Editing a minibinder against a Holliday junction resolvase

The target is a Holliday junction resolvase from Mycobacteriales, a type of enzyme that cuts four-way DNA junctions. The site combines a helical stretch, where charged side chains lie near a proline and a tryptophan, with neighbouring proline-rich loops.

Target sequence: MTATTFHVEGIPAPQGSKRHVGHGRLIESSKALKPWRERVAWTAREHNVPLRTGAVTVRLAFVMPRPVSTPKTRTPPAMRKPDLDKLTRGVFDALSGLCFEDDARVVDLRATKRLAAAGEKPGLTITISDLTEELA

Starting binder, 63 residues: DEEYEDSELTEEELEEFTPEEMALSDSLGLRLITEEGMDYDDMMEESWKQFRREVRRMRRARQ

Here is the predicted structure of the unmutated complex.
Amino acid sequence: MTATTFHVEGIPAPQGSKRHVGHGRLIESSKALKPWRERVAWTAREHNVPLRTGAVTVRLAFVMPRPVSTPKTRTPPAMRKPDLDKLTRGVFDALSGLCFEDDARVVDLRATKRLAAAGEKPGLTITISDLTEELA
Amino acid sequence: DEEYEDSELTEEELEEFTPEEMALSDSLGLRLITEEGMDYDDMMEESWKQFRREVRRMRRARQ
Repeated sequence: MTATTFHVEGIPAPQGSKRHVGHGRLIESSKALKPWRERVAWTAREHNVPLRTGAVTVRLAFVMPRPVSTPKTRTPPAMRKPDLDKLTRGVFDALSGLCFEDDARVVDLRATKRLAAAGEKPGLTITISDLTEELA
Repeated sequence: DEEYEDSELTEEELEEFTPEEMALSDSLGLRLITEEGMDYDDMMEESWKQFRREVRRMRRARQ
């Protein structure tokens, strides 16, 4: 079983958050997600991540940008929006059809988010593995 | 009328960003949070507005 791990630099963007402000132009909010989704997809392509057709395990480790109000001597948990599930959905939309056939193939998911340490750039580390049934 | 000024990029203008344009999006958002103390939702909205404006300017300058 070979896992693929790659790192995406950038500010993680949540799917669907605040995209419904103003009914006629909701698309602006969802389009704000687009640069992040393209960064994820481009990075996967640069790393030659294969399209997996079987069951997969996914790990997502988000590093969120450090707000200016953050204590200088410690890094508290990332307890503010965006929600981890919405961040995860945004990444799945970028990976579906590229790294795995669709979200239904993901049978094991671990997602975390934390604040960047002082001087650390925000981003996301993605690990994708096959879950292959062993035959006797 | 007013839609043209703030909310409207054509689907073609939004289709494929260059690596330079994607890096711009990152730097705009990062500054808003780490230097100006904007909350995340406000940063997403403001950085998107600034990003659209700047991409439009960059692409026009190439014509």

The structures and binding effects described here may be plausible, but all are computed and none is measured.

At the start, binder F17, P19, M22, D26 and W48 lie along the target's helical stretch from K31 to W42, while binder L30, I33 and Y40 reach the loops. Each mutant is made from the best design so far, the incumbent, and compared with it.

What happens when the binder takes E16Q in a loop, I33M and T34I in helix 2, and Y40R in helix 3?

Result: The mutant comes out behind in the prediction. In the incumbent, I33 rests against target P65 and P67, and Y40 nestles among target I11, M64, P65 and P82. A charged arginine may suit that nonpolar patch poorly, but the mutant has no reliable bound structure, and no single edit can be blamed.

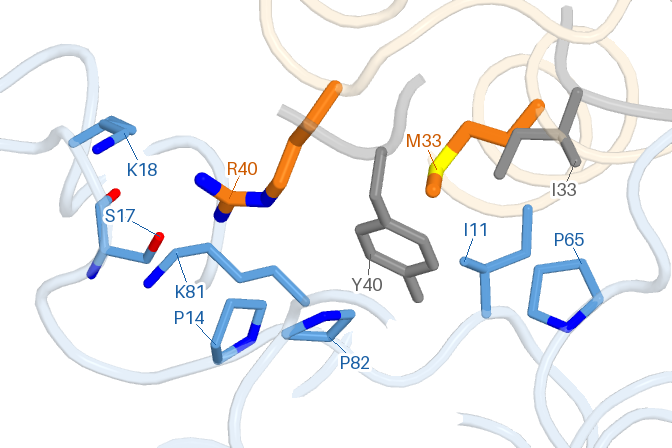
Y40R and I33M overlaid on the incumbent's pose near target I11, P65 and P82, with old side chains gray, new ones orange and target residues blue. In every panel, a dashed line is a polar contact in that particular model; the text counts only contacts that most of the models share.

How about M22Q and I33V in helix 2, with Y40H and M43T in helix 3?

Result: The modelled interaction gets weaker. Binder M22 had lain against target E38, R39 and W42, while I33, Y40 and, marginally, M43 met the loops. Every replacement is smaller or more polar, so lost nonpolar contact is a reasonable guess, though the mutant's placement is too uncertain to check.

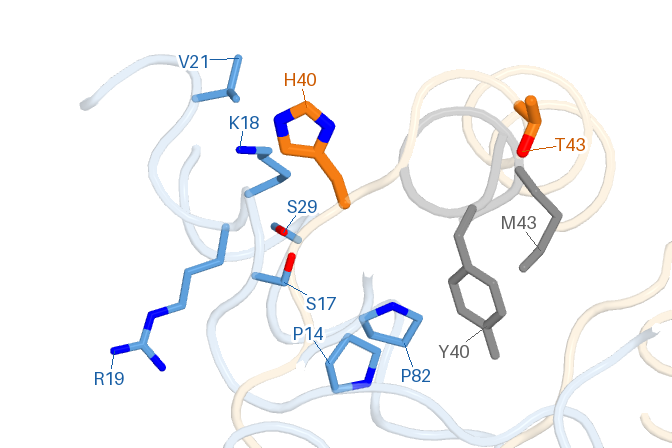
Y40H and M43T superimposed on the incumbent's pose, near target P14, S17, K18 and P82.

Does S7Q, in a loop near the binder's N terminus, make a difference?

Result: The prediction is about level, and the incumbent stays. Neither serine nor glutamine keeps a lasting contact with the target here. Elsewhere, gains accompany losses, with binder Y40, for example, trading target P65 for P14.

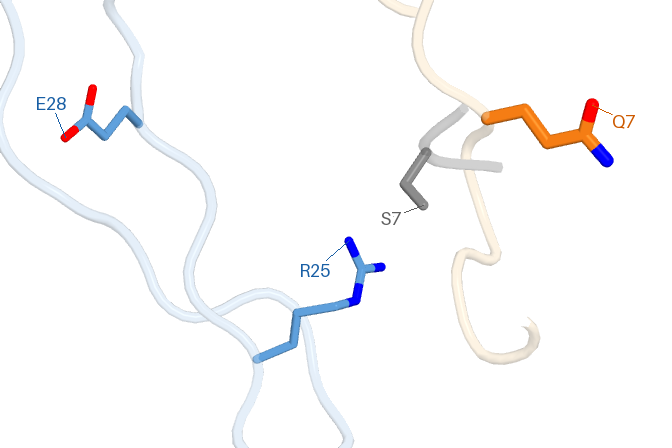
S7Q with target R25 and E28.

What does A23K, a new positive charge on helix 2, do?

Result: The modelled interaction is essentially unchanged, so the edit is dropped. Lysine, like alanine, only grazes target R39. Binder E45 gains a salt bridge to target R19, and binder D26 a hydrogen bond to the backbone of target I11, without evident benefit.

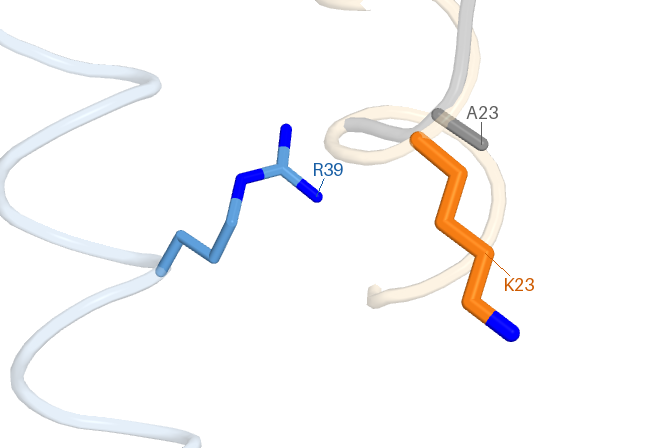
A23K beside target R39.

What if D26E lengthens an acidic side chain on helix 2 by one carbon?

Result: The modelled interface improves, and D26E is carried forward. Glutamate keeps aspartate's salt bridge with target R39 and also lies against target G10, although it approaches the like charge of target E9. Binder L30 and M43 both gain contact with target I11. The closer fit along this loop plausibly outweighs the repulsion and the loss of binder M22's backbone hydrogen bond to target R39.

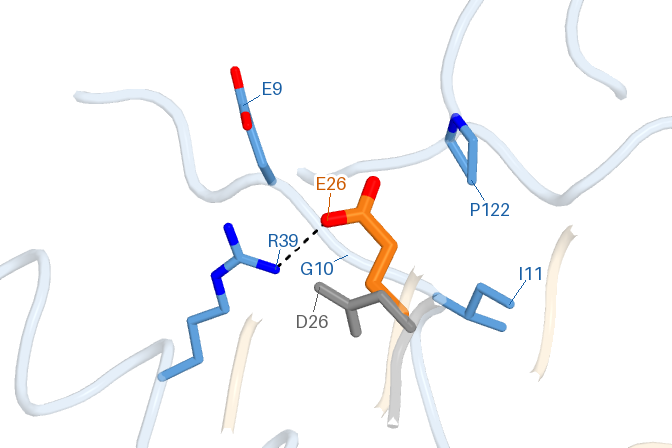
D26E among target E9, G10, I11, R39 and P122.

How does an aromatic ring fare in helix 1, with L14Y?

Result: This mutant falls behind the new incumbent in the prediction. Tyrosine settles against target K34, which leucine only brushed, while binder M44 loses target A13. The larger ring may shift the binder, adding one contact at the expense of another.

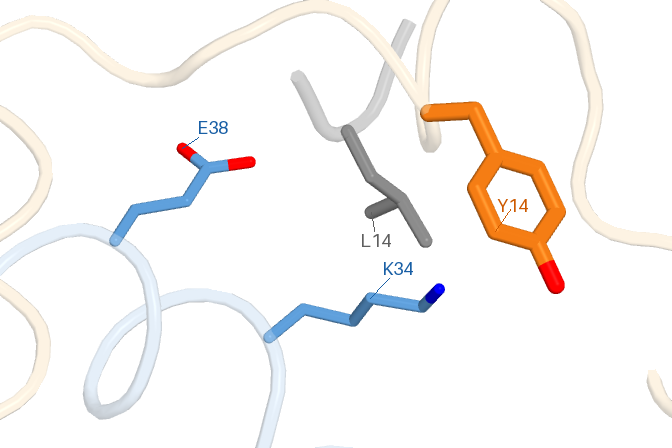
L14Y next to target K34 and E38.

What follows from P19A, early in helix 2?

Result: The modelled interaction gets much weaker, and no dependable bound arrangement emerges. The proline had rested on target W42. Proline rings sit well against aromatic faces and also stiffen the backbone, so alanine may give up both advantages.

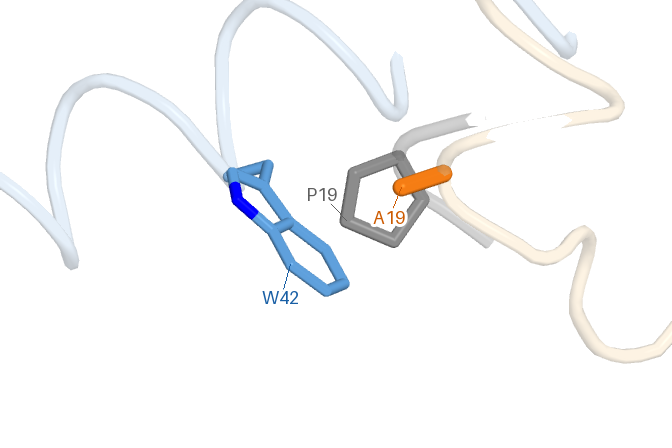
P19A with target W42.

What about the loop edits F17Y and T18D, together with A23E and E26V in helix 2?

Result: The modelled interface deteriorates sharply. In the incumbent, F17 lies across target K34, P35 and E38, and E26 pairs with target R39, whereas T18 and A23 make little or no contact. Valine cannot form that salt bridge, but with simultaneous edits and no trustworthy pose, the cause is unresolved.

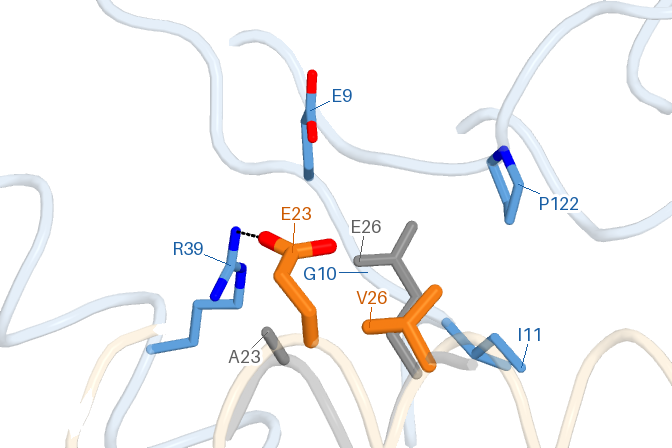
E26V and A23E near target E9, G10, I11 and R39.

How does the binder's loop respond to F17H?

Result: Histidine comes out behind in the prediction. It touches target E38 and hydrogen bonds to it, but gives up phenylalanine's contacts with target K34 and P35. Gains elsewhere, including a salt bridge from binder E13 to target K31, do not compensate. This spot appears to prefer a broad nonpolar ring.

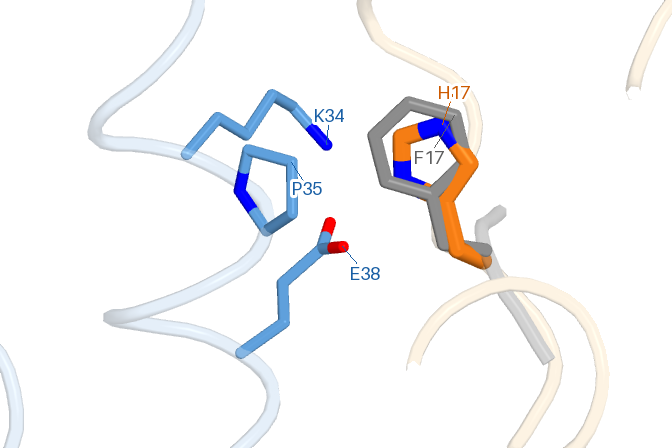
F17H against target K34, P35 and E38.

And F17Y by itself?

Result: The modelled interaction becomes far weaker. One added hydroxyl leaves the binder without a convincing placement, perhaps because the space by target K34, P35 and E38 accommodates a polar group poorly. This edit could be enough to explain the earlier four-edit mutant containing it, though that does not clear the other three.

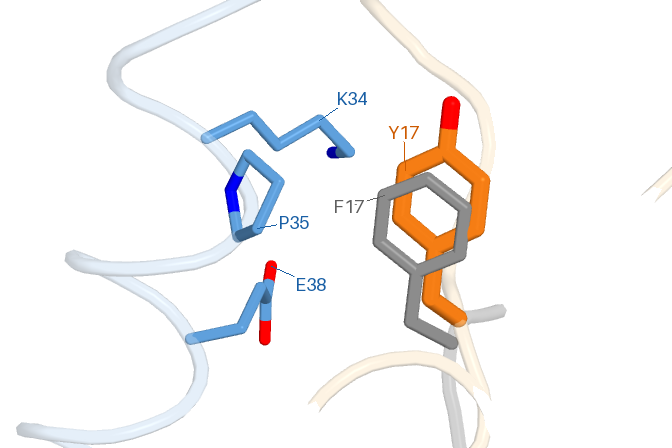
F17Y alongside target K34, P35 and E38.

What happens when E26Q swaps the acid on helix 2 for its amide?

Result: The mutant lands far behind in the prediction. Glutamine still touches target G10, but the salt bridge with target R39 becomes a hydrogen bond. Binder L30 also loses target I11, and binder M44 loses target A13. A long polar side chain here may need its charge to be worthwhile, although the lost packing could matter too.

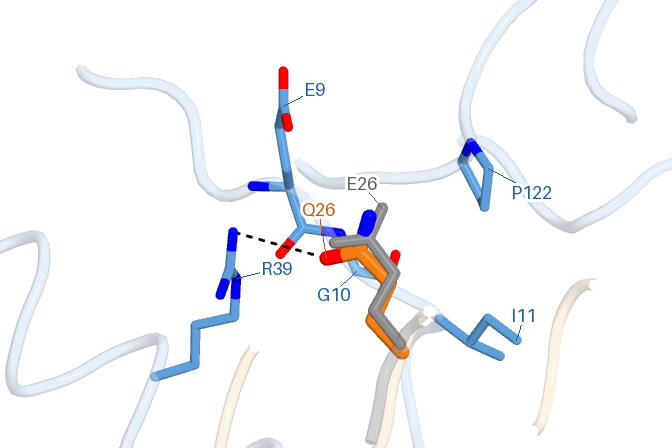
E26Q with target E9, G10, I11, R39 and P122.

What does P19D do near the start of helix 2?

Result: The modelled interface deteriorates badly, leaving the binder's position uncertain. Aspartate is often comfortable in a helix's first turn, but it is probably a poor substitute for a proline ring against target W42.

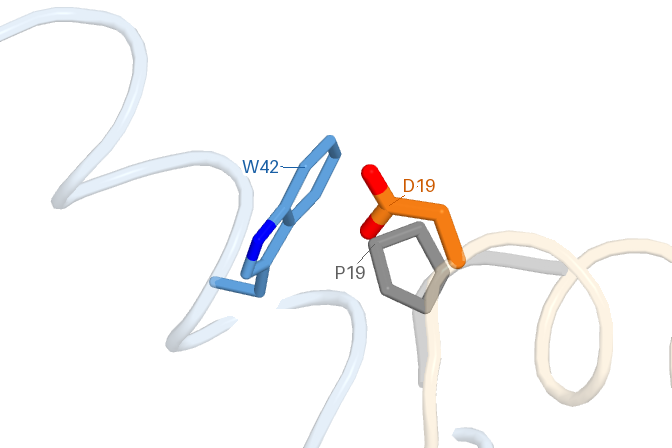
P19D laid over the incumbent's pose beside target W42.

How does M22L, one nonpolar residue for another in helix 2, turn out?

Result: Leucine makes the modelled interaction much weaker. It keeps target E38 and R39, and adds target P35 and a backbone hydrogen bond to R39, but it loses target W42. Methionine's longer, unbranched chain seems to supply the reach to that tryptophan.

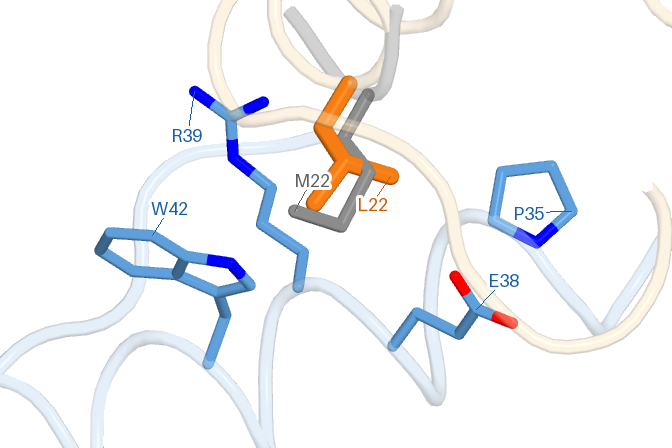
M22L among target P35, E38, R39 and W42.

What if E45L replaces an acid on helix 3 with a nonpolar side chain?

Result: The mutant comes out ahead in the prediction, and E45L joins D26E in the incumbent. Glutamate had no consistent partner on the target, whereas leucine meets target I27. The likely benefit is an extra hydrophobic contact that costs none of the existing ones.

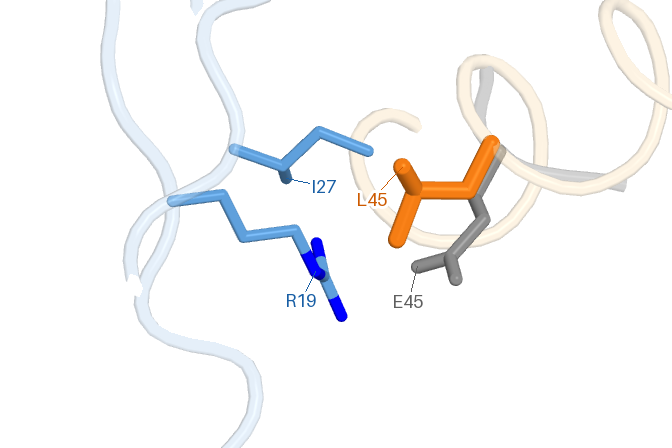
E45L near target R19 and I27.

What comes of combining L9F in a loop, E26A and T34N in helix 2, and M44R in helix 3?

Result: The modelled interaction gets stronger, and all four edits are kept. Binder R44 hydrogen bonds to the backbone of target A32, replacing methionine's packing on target A13 and A32. Binder F9 largely withdraws from target K31 and K34, and binder L14 takes up those contacts. Binder N34, like the threonine before it, only skims target R66 and V68.

Binder A26 retains target G10 and gives up the salt bridge to target R39, but it also removes the like-charge encounter with target E9. So the bridge is dispensable in this setting. A small residue may fit where glutamine did not, or the other edits may cover its cost; none can be credited alone.

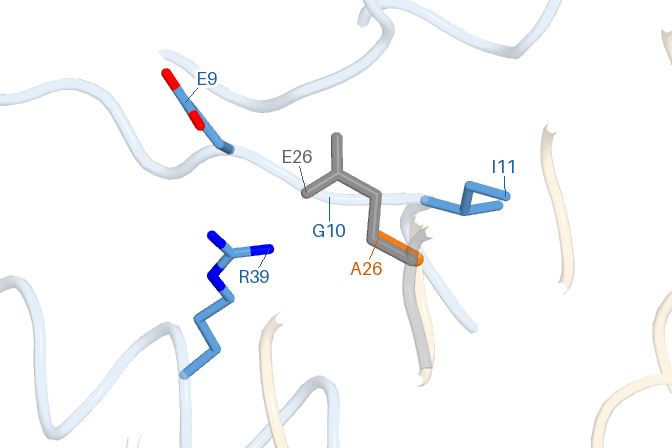
E26A with target E9, G10, I11 and R39.

How do L30V and I33A in helix 2 fare alongside Y40W and W48F in helix 3?

Result: The modelled interface deteriorates severely, with no credible pose. In the incumbent, L30 contacts target I11 and P122, I33 meets target P65, Y40 sits against target M64 and P82, and W48 covers target K31, A32 and P35. Shrinking three of these side chains and enlarging the other probably spoils the fit, though their effects cannot be separated.

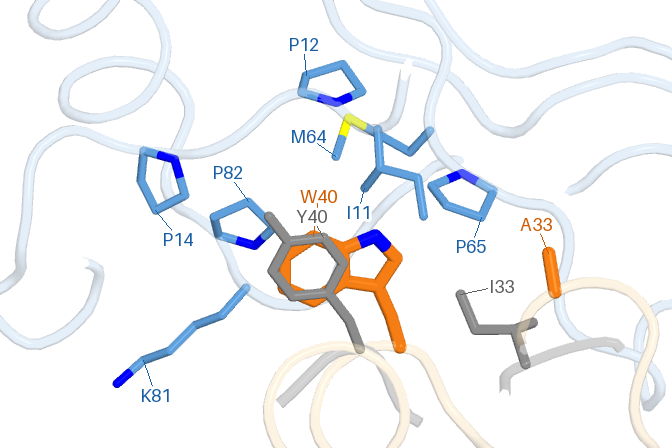
Y40W and I33A near target I11, P12, M64, P65 and P82.

What does P19D do in the current incumbent?

Result: Once again it finishes far behind in the prediction, without a settled pose. The edits adopted in the meantime apparently cannot make up for removing the proline that lies on target W42.

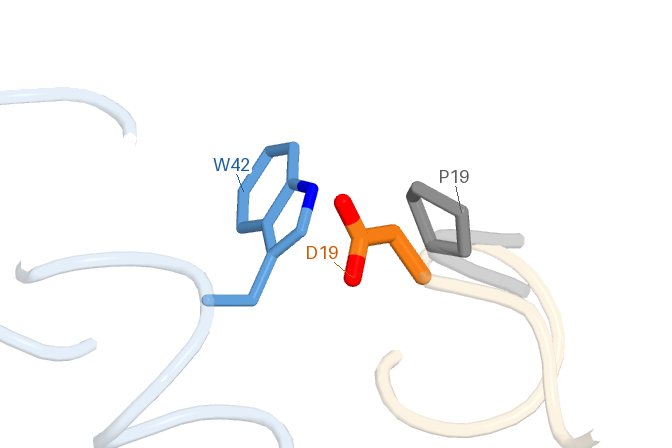
P19D superimposed on the incumbent's pose, with target W42.

The best design overall carries L9F, D26A (by way of glutamate), T34N, M44R and E45L. It comes out far ahead of the starting binder in the prediction, and its interface is modelled with confidence.

Final sequence: DEEYEDSEFTEEELEEFTPEEMALSASLGLRLINEEGMDYDDMRLESWKQFRREVRRMRRARQ

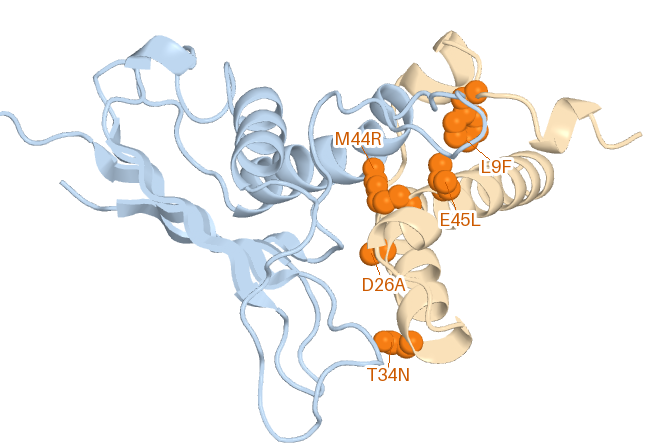
The whole final complex, with the target pale blue, the binder pale orange and side chains that differ from the start as orange spheres.

So what does this target want from a binder? Along its helical stretch, the predictions favor nonpolar side chains of particular shapes: phenylalanine at binder position 17 across target K34, P35 and E38, and proline at 19 and methionine at 22 against target W42. Binder L14, S25, W48 and F51 complete the cover around target K31 to P35. Against the loops, the favored design keeps L30, I33, M43 and Y40, whose hydrogen bond reaches the backbone of target P12, although these four were only ever changed in groups.

The predictions also favor leucine over glutamate at binder position 45, where it first meets target I27 and, in the final design, target V21. At binder position 26, glutamate beats aspartate and glutamine, while alanine works in company with other edits. The changes to avoid are polar rings at binder position 17, tyrosine at 14, and replacements at 19 or 22 that give up target W42. Even swaps as modest as F17Y and M22L carry large predicted costs.